The target is a PIN domain-containing protein from Massilia.

Target sequence: MAIALIDTNIVIDFFNGVPNARKELLYYTDIAVSNITYMEFAIGLRRDVGQGTITTAEFADSMAKLAGLLVIQINQKITDKAIDIRANSILGPNKGIKLPDALILATAESEGRYMVTRDVMGYASPLMRIPYQLSDQGILDLELPQPR

Starting minibinder: YRPLFREMRTPYVLVGVDPGNPEAVRLGQEVVARVEKVPPEAFSPKNMEIFKELKAKLAELEAEAGQ

Structure prediction before any mutation:
Amino acid sequence: MAIALIDTNIVIDFFNGVPNARKELLYYTDIAVSNITYMEFAIGLRRDVGQGTITTAEFADSMAKLAGLLVIQINQKITDKAIDIRANSILGPNKGIKLPDALILATAESEGRYMVTRDVMGYASPLMRIPYQLSDQGILDLELPQPR
Amino acid sequence: YRPLFREMRTPYVLVGVDPGNPEAVRLGQEVVARVEKVPPEAFSPKNMEIFKELKAKLAELEAEAGQ
């Protein structure tokens, strides 16, 4: 039985009906987001309301649906792991892992979850899942086998 | 019962966001069948709310498919 942490872009793609995101999420019996992802999603929706691209009712509906997922809070164990990830990325060949991404990665590792993302984050882990990429030319499905 | 309530959350969101997906509906139906066996006193108010909402949505979708 596979369990996942999905990042902010996967959440957005799932809500927007991207077929590859909706396919990937069906593989997991337990899907969570980091509280960083929860914040990023909420902030983006608040901006959309302010710009008039969605209504306040649409905002509330999207937030209620996201709140159905498990939201993992940052604790000291996740904090310490994120420090290691960020600090090592500055000193090693994987430079540029910014702290929000380091916190999301640390959350997935601390929980033993697949880290599902569409962005190469410059981080190596056997639990990294990059099932597709988006471009202006469409979706590039990377044809990953089902997670074990 | 906590692991089952956690497992219910995924189909709840999948059905809520992607109700036209038959696999999401099947996963929702499967988890509801298991959660219906849970004694009422084991539910938190939040888990009861999620359970009731998932059941109502699935019933709505089943009625639409029967037309």
């Amino acid at each position: 039985m596979a369990i996942a942490l999905i990042d902010t872009n996967i959440v957005i793609d799932f809500f927007n009906g991207v077929p590859n995101a909706r396919k990937e999420l069906l593989y997991y019996t337990d899907i969570a987001v980091s509280n960083i992802t929860y914040m990023e999603f909420a902030i983006g929706l608040r901006r959309d309301v302010g710009q008039g691209t969605i209504t306040t009712a649409e905002f509330a509906d999207s937030m209620a649906k996201l709140a159905g997922l498990l939201v993992i809070q940052i604790n000291q164990k996740i904090t310490d792991k994120a420090i290691d990830i960020r600090a090592n990325s500055i000193l090693g060949p994987n430079k540029g892992i910014k702290l929000p991404d380091a916190l999301i990665l640390a959350t997935a590792e601390s929980e033993g979850r697949y880290m599902v993302t569409r962005d190469v984050m410059g981080y190596a882990s056997p639990l990294m899942r990059i099932p597709y990429q988006l471009s202006d030319q469409g979706i590039l499905d990377l044809e990953l086998p089902q997670p074990r | 019962y906590r692991p089952l309530f956690r497992e219910m959350r995924t189909p709840y969101v999948l059905v809520g966001v992607d109700p036209g997906n038959p696999e999401a509906v099947r996963l929702g139906q499967e988890v509801v069948a298991r959660v219906e066996k849970v004694p009422p006193e084991a539910f938190s108010p939040k888990n009861m709310e999620i359970f009731k909402e998932l059941k109502a949505k699935l019933a709505e979708l089943e009625a639409e498919a029967g037309q």

Every structure and binding outcome here is computed rather than measured.

## Variant 1: T10M

T10M is predicted to render the binder less potent than the starting design, our first baseline. In the binder's first helix, Thr10 hydrogen-bonds to the backbone of target Ile31. Methionine reaches further, to target Phe14 and Leu25, but lacks the hydroxyl for that bond, and the extra packing apparently does not compensate.

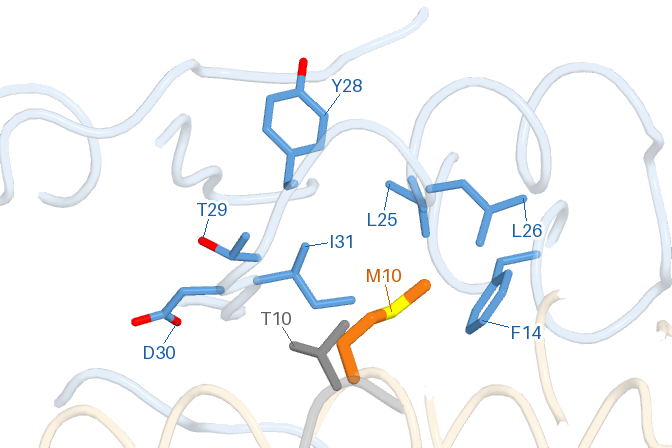
T10M near target Phe14, Leu25 and Ile31, with the old side chain gray, the new one orange and target residues blue. In every panel, a dashed line is a polar contact in that particular model; a bond that most other predictions lack is treated as absent in the text.

## Variant 2: R9Y

Here R9Y sharply lowers predicted binding. Binder Arg9 hydrogen-bonds to the backbone of target Ala67 and Gly68, a job that suits its long, donor-rich side chain. The variant cannot be placed reliably on the target, so blaming the loss of those bonds is an inference.

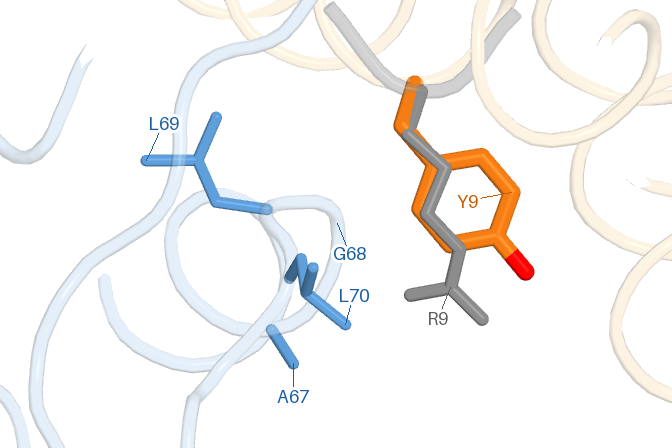
R9Y laid onto the baseline pose, beside target Ala67 and Gly68.

## Variant 3: L14M

In the modelled complex, the L14M variant binds far less favorably than the baseline. Binder Leu14 rests against target Phe14, while the methionine version finds no dependable placement. Both side chains are hydrophobic, so shape may matter here.

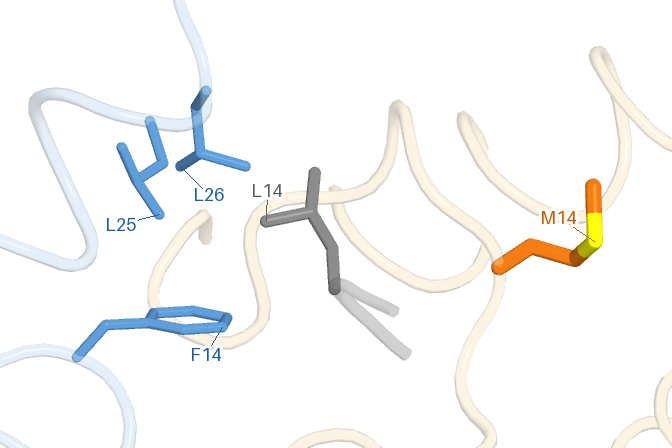
L14M laid onto the baseline pose, near target Phe14, Leu25 and Leu26.

## Variant 4: D18E

The predicted affinity of the D18E variant comes out behind the baseline. Asp18, in the loop after the binder's first helix, forms a salt bridge with target Arg22. Glutamate keeps it, but binder Arg9 stops packing against target Gly68, and binder Gly16 loses its backbone hydrogen bond to target Lys65. The longer side chain may nudge the helix.

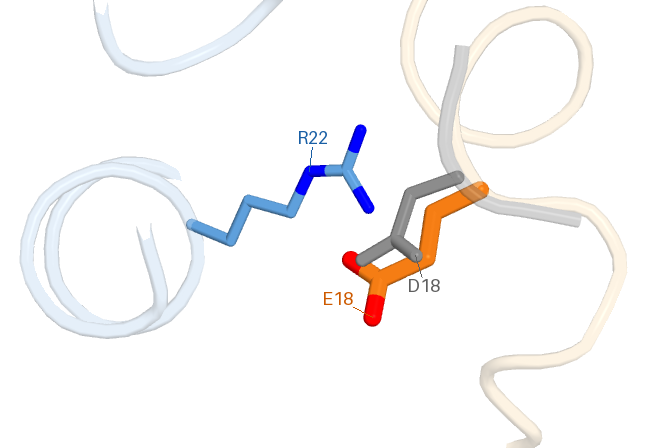
D18E beside target Arg22.

## Variant 5: G16M

G16M renders the binder far more potent in the predictions. Binder Gly16 offers target Lys65 only a backbone hydrogen bond. Methionine keeps that bond and also lies against the lysine, while binder Thr10 gains contact with target Thr29. Lysine has a long hydrocarbon stem beneath its charge, and covering it plausibly explains the gain. G16M joins the baseline.

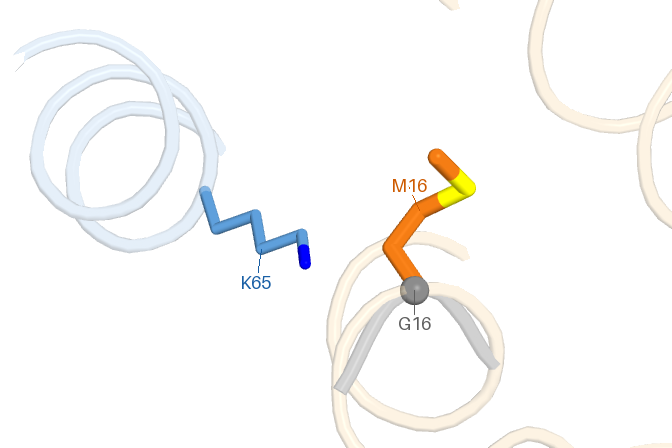
G16M beside target Lys65.

## Variant 6: V13A

Here V13A lowers computed binding. Binder Val13 sits against target Gly68 and Leu69, whereas alanine reaches only Leu69. Glycine leaves room on a surface, and valine's branches probably fill it better than a lone methyl group.

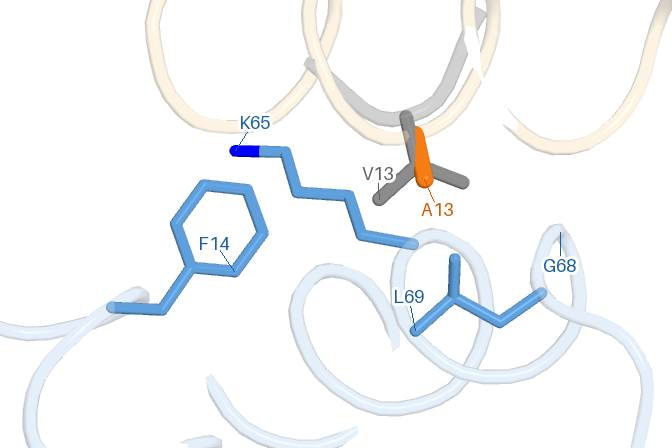
V13A among target Phe14, Lys65, Gly68 and Leu69.

## Variant 7: P39K/K52N

Modelled with the target, the P39K/K52N variant binds less favorably than the baseline. Binder position 39 lies in a loop and 52 in the third helix, and neither holds a steady target contact before or after. Binder Leu14 even gains contact with target Leu25, so the interface does not explain the drop.

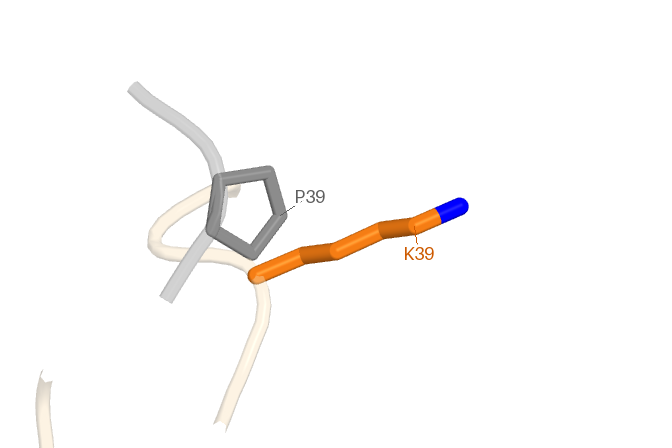
P39K, with no target residue close enough to draw.

## Variant 8: D18Y/E23R

The expected affinity of the D18Y/E23R variant falls far behind the baseline. Binder Tyr18 still touches target Arg22 but cannot form the salt bridge. Arg23, in the binder's second helix, keeps glutamate's contact with target Leu26 and adds a hydrogen bond to its backbone. Tyrosine's bulk or the removal of two negative charges could be responsible, but the pair does not separate them.

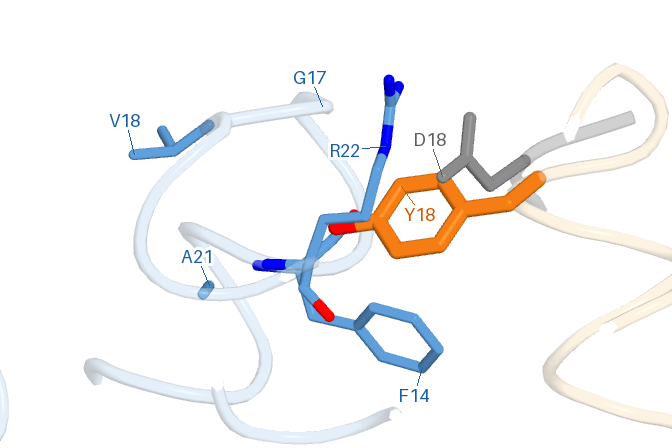
D18Y near target Phe14 and Arg22.

## Variant 9: D18E

D18E, now alongside Met16, is predicted to render the binder much less potent. The salt bridge to target Arg22 again survives, but packing disappears between binder Met16 and target Lys65, and between binder Arg9 and target Gly68. The extra methylene may be undoing the contact that G16M brought.

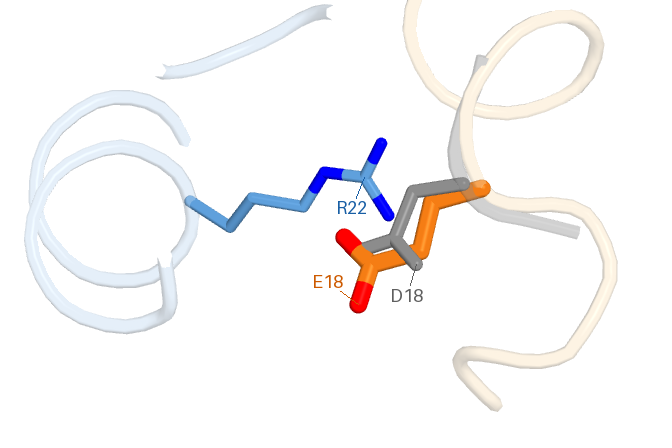
D18E in the Met16 design, beside target Arg22.

## Variant 10: P11R/A33K

Here P11R/A33K raises predicted binding. Binder Pro11 has no lasting target contact, but Arg11 hydrogen-bonds to the backbone of target Leu26 and Tyr28. Binder position 33 stays off the interface. Binder Glu7, Thr10 and Leu14 gain packing with target Thr29, Asp30 and Leu25 respectively, while binder Arg9 and Tyr12 lose theirs with target Gly68.

The new bonds may help, as may removing a proline from the first helix, though neither mutation is tested alone. Both join G16M in the baseline.

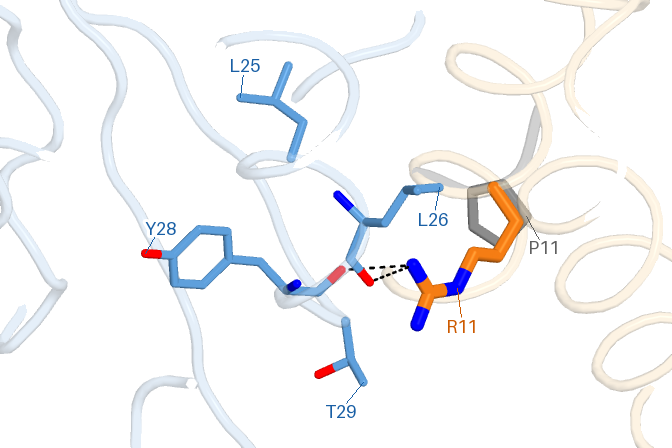
P11R near target Leu26 and Tyr28.

## Variant 11: E7L

In the computed complex, the E7L variant binds about as favorably as the baseline, which is kept. Leucine touches target Thr29 just as binder Glu7 does. Binder Arg11 loses its hydrogen bonds to target Leu26 and Tyr28 at no clear cost, suggesting that they alone do not explain the previous gain.

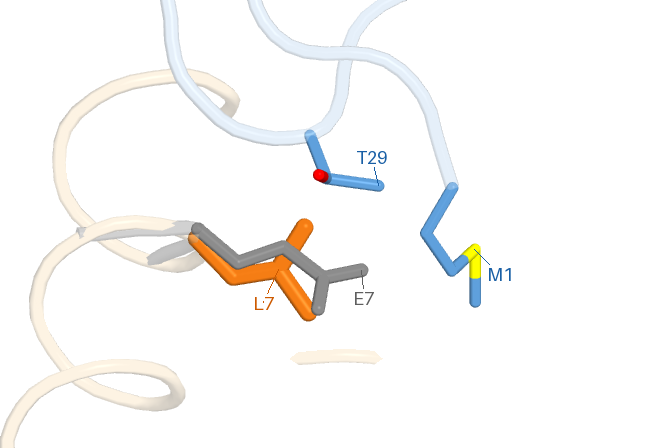
E7L near target Met1 and Thr29.

## Variant 12: D18Q/N21W

The predicted affinity of the D18Q/N21W variant comes out roughly even, and the baseline stands. Binder Gln18 trades the salt bridge for hydrogen bonds to target Arg22 and the backbone of target Phe14. Where binder Asn21 only grazes target Leu26, tryptophan lies against both it and Arg22. Losses elsewhere, including the contacts of binder Arg11 and Leu14 with target Leu26, may cancel these gains.

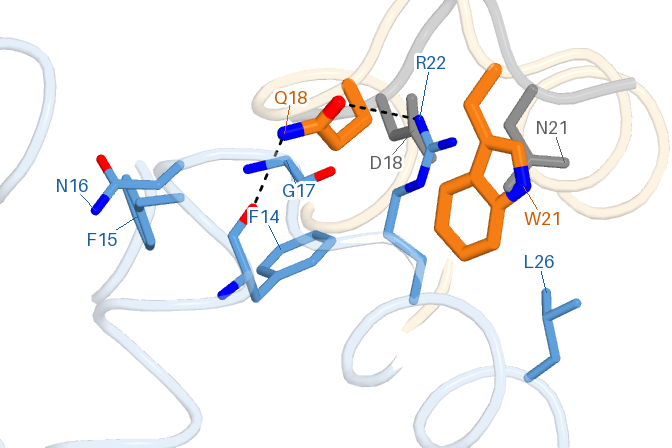
D18Q/N21W near target Phe14, Arg22 and Leu26.

## Variant 13: E7M

E7M leaves the binder's predicted potency about the same and is not carried forward. Like leucine, methionine preserves the contact with target Thr29 while binder Arg11 loses its bonds to the target backbone. The charge of binder Glu7 appears dispensable.

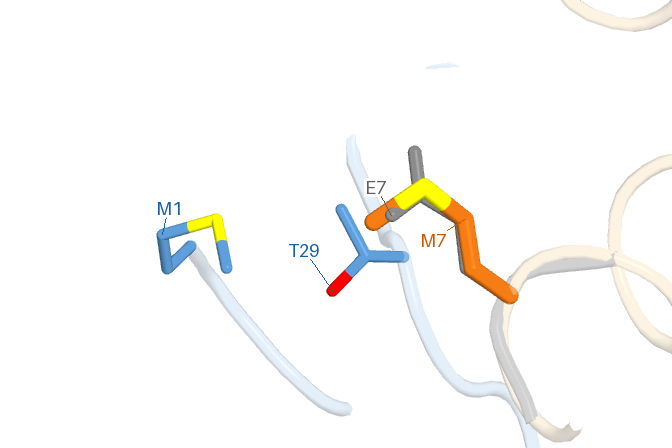
E7M near target Met1 and Thr29.

## Variant 14: D18A

Here D18A keeps computed binding roughly steady, and the baseline retains Asp18. Alanine still touches target Arg22 but gives up the salt bridge. That bridge seems to add little in this baseline, perhaps because water competes for the charges.

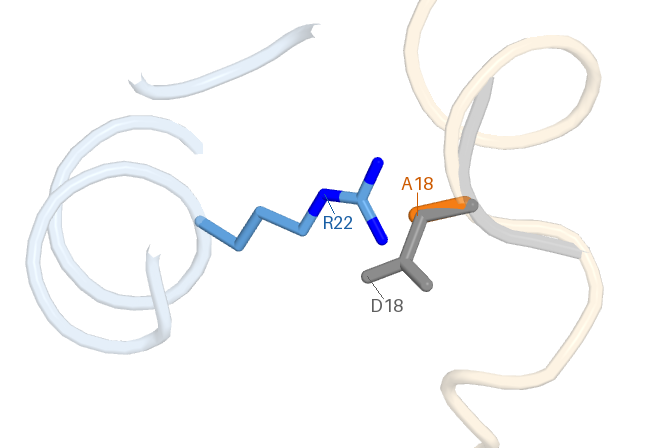
D18A beside target Arg22.

## Variant 15: E23R

In the modelled complex, the E23R variant binds about as well as the baseline and is not adopted. Arginine maintains the contact with target Leu26, although binder Arg9 loses its bonds to target Ala67 and Gly68. This points toward tyrosine as the problem in D18Y/E23R, but only tentatively, since the baseline has changed.

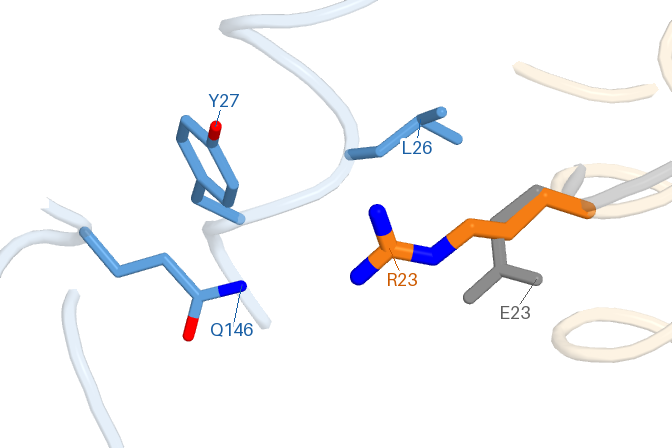
E23R near target Leu26, Tyr27 and Gln146.

## Variant 16: R11F/V13K

The computed affinity of the R11F/V13K variant comes out far behind the baseline, with no trustworthy bound arrangement. Phenylalanine cannot make the side-chain hydrogen bonds of binder Arg11. Lysine puts a positive charge where binder Val13 nestles against target Lys65, Gly68 and Leu69. Either mutation, or both, could be responsible.

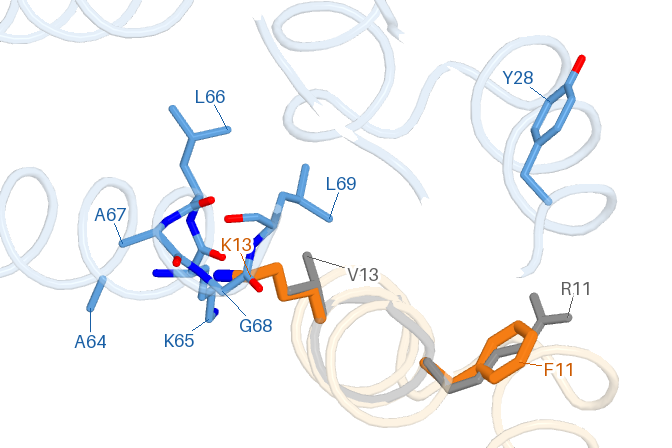
R11F/V13K laid onto the baseline pose, near target Tyr28, Lys65, Gly68 and Leu69.

## Variant 17: E7N

E7N is predicted to render the binder neither clearly more nor less potent, so Glu7 stays. Asparagine replaces packing against target Thr29 with a hydrogen bond to its backbone, while binder Arg11 loses its bond to target Leu26. Position 7 seems to accept polar and nonpolar side chains alike.

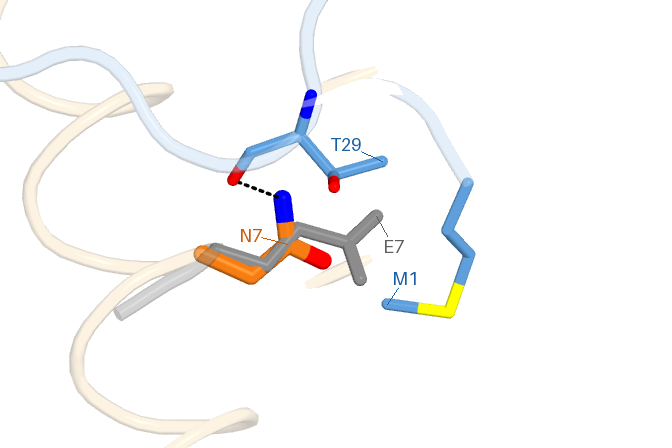
E7N near target Met1 and Thr29.

## Variant 18: D18E

Here D18E, now on the P11R/G16M/A33K baseline, keeps predicted binding about level and is not retained. The salt bridge to target Arg22 persists, binder Arg9 regains packing against target Gly68, and no contact is lost. This mutation cost binding in earlier predictions, so its effect appears to depend on the surrounding design.

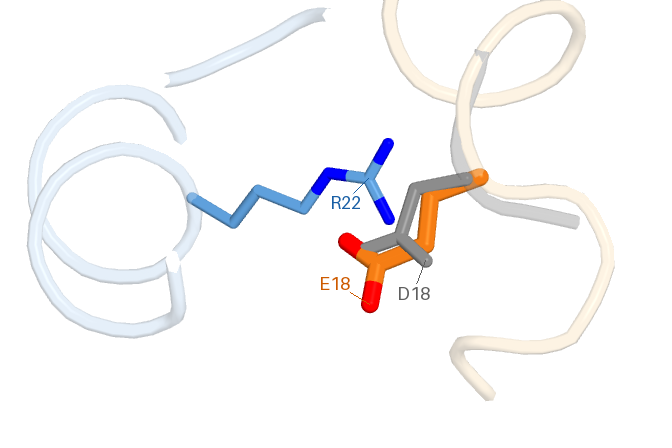
D18E in the P11R/G16M/A33K design, beside target Arg22.

## Variant 19: R9L/L14W

Modelled with the target, the R9L/L14W variant binds far less favorably than the baseline. Binder Leu9 forfeits arginine's bonds to target Ala67 and Gly68 and scarcely reaches Gly68. Binder Trp14 keeps leucine's contacts with target Phe14, Leu25 and Leu26 and adds Ile31. Lost reach at position 9, crowding at 14, or both may explain the drop.

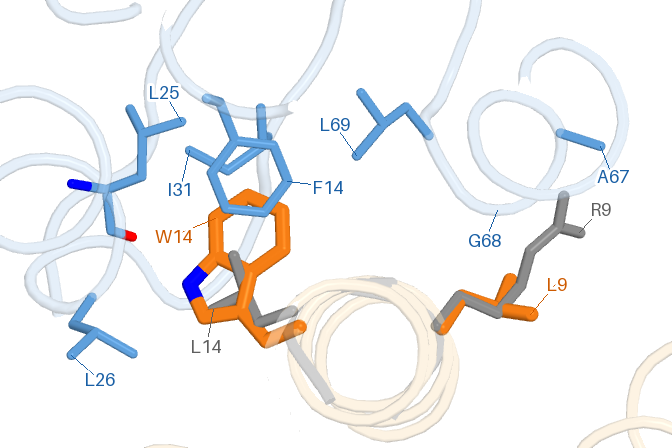
R9L/L14W near target Phe14, Leu25, Leu26, Ile31, Ala67 and Gly68.

## The final design

The best design carries P11R/G16M/A33K and is predicted to bind far better than the start, with a confidently modelled interface.

Final sequence: YRPLFREMRTRYVLVMVDPGNPEAVRLGQEVVKRVEKVPPEAFSPKNMEIFKELKAKLAELEAEAGQ

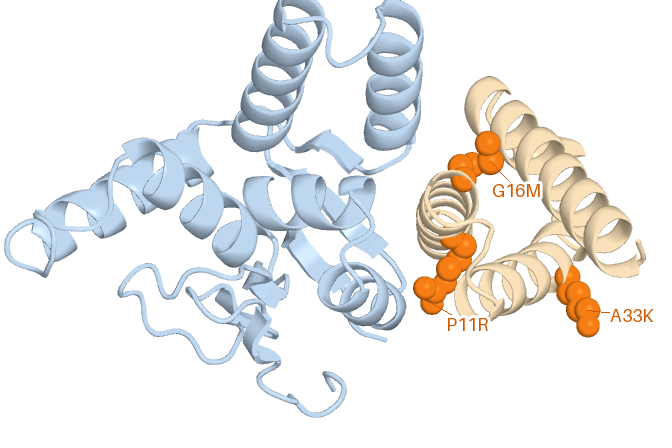
The final complex, with the target pale blue, the binder pale orange and the P11R/G16M/A33K side chains as orange spheres.

## What this target wants

The predictions favor a binder whose first helix presents a well-fitted hydrophobic face. Binder Val13 meets target Gly68 and Leu69, and binder Leu14 meets target Phe14, Leu25 and Leu26. Binder Met16, the clearest single gain, covers target Lys65. Binder Val17, never varied, extends this face to target Phe15.

Around it, they favor polar side chains that reach the target's backbone: binder Thr10 to target Ile31, Arg9 to target Ala67 and Gly68, and Arg11, introduced with Lys33, to target Leu26 and Tyr28. Either arginine can lose its bonds without clear cost, so those bonds are probably only part of the story. Binder Arg6, also never varied, forms a salt bridge with target Asp30.

Binder position 7 is tolerant, and 23 accepts either charge. Aspartate is the safest choice at 18, although the final design also tolerates alanine and glutamate. The predictions argue against shrinking Val13, placing methionine at 10 or 14, or placing tyrosine at 9. From paired mutations only, they also caution against leucine at 9, a positive charge at 13, and large aromatics at 11, 14 or 18.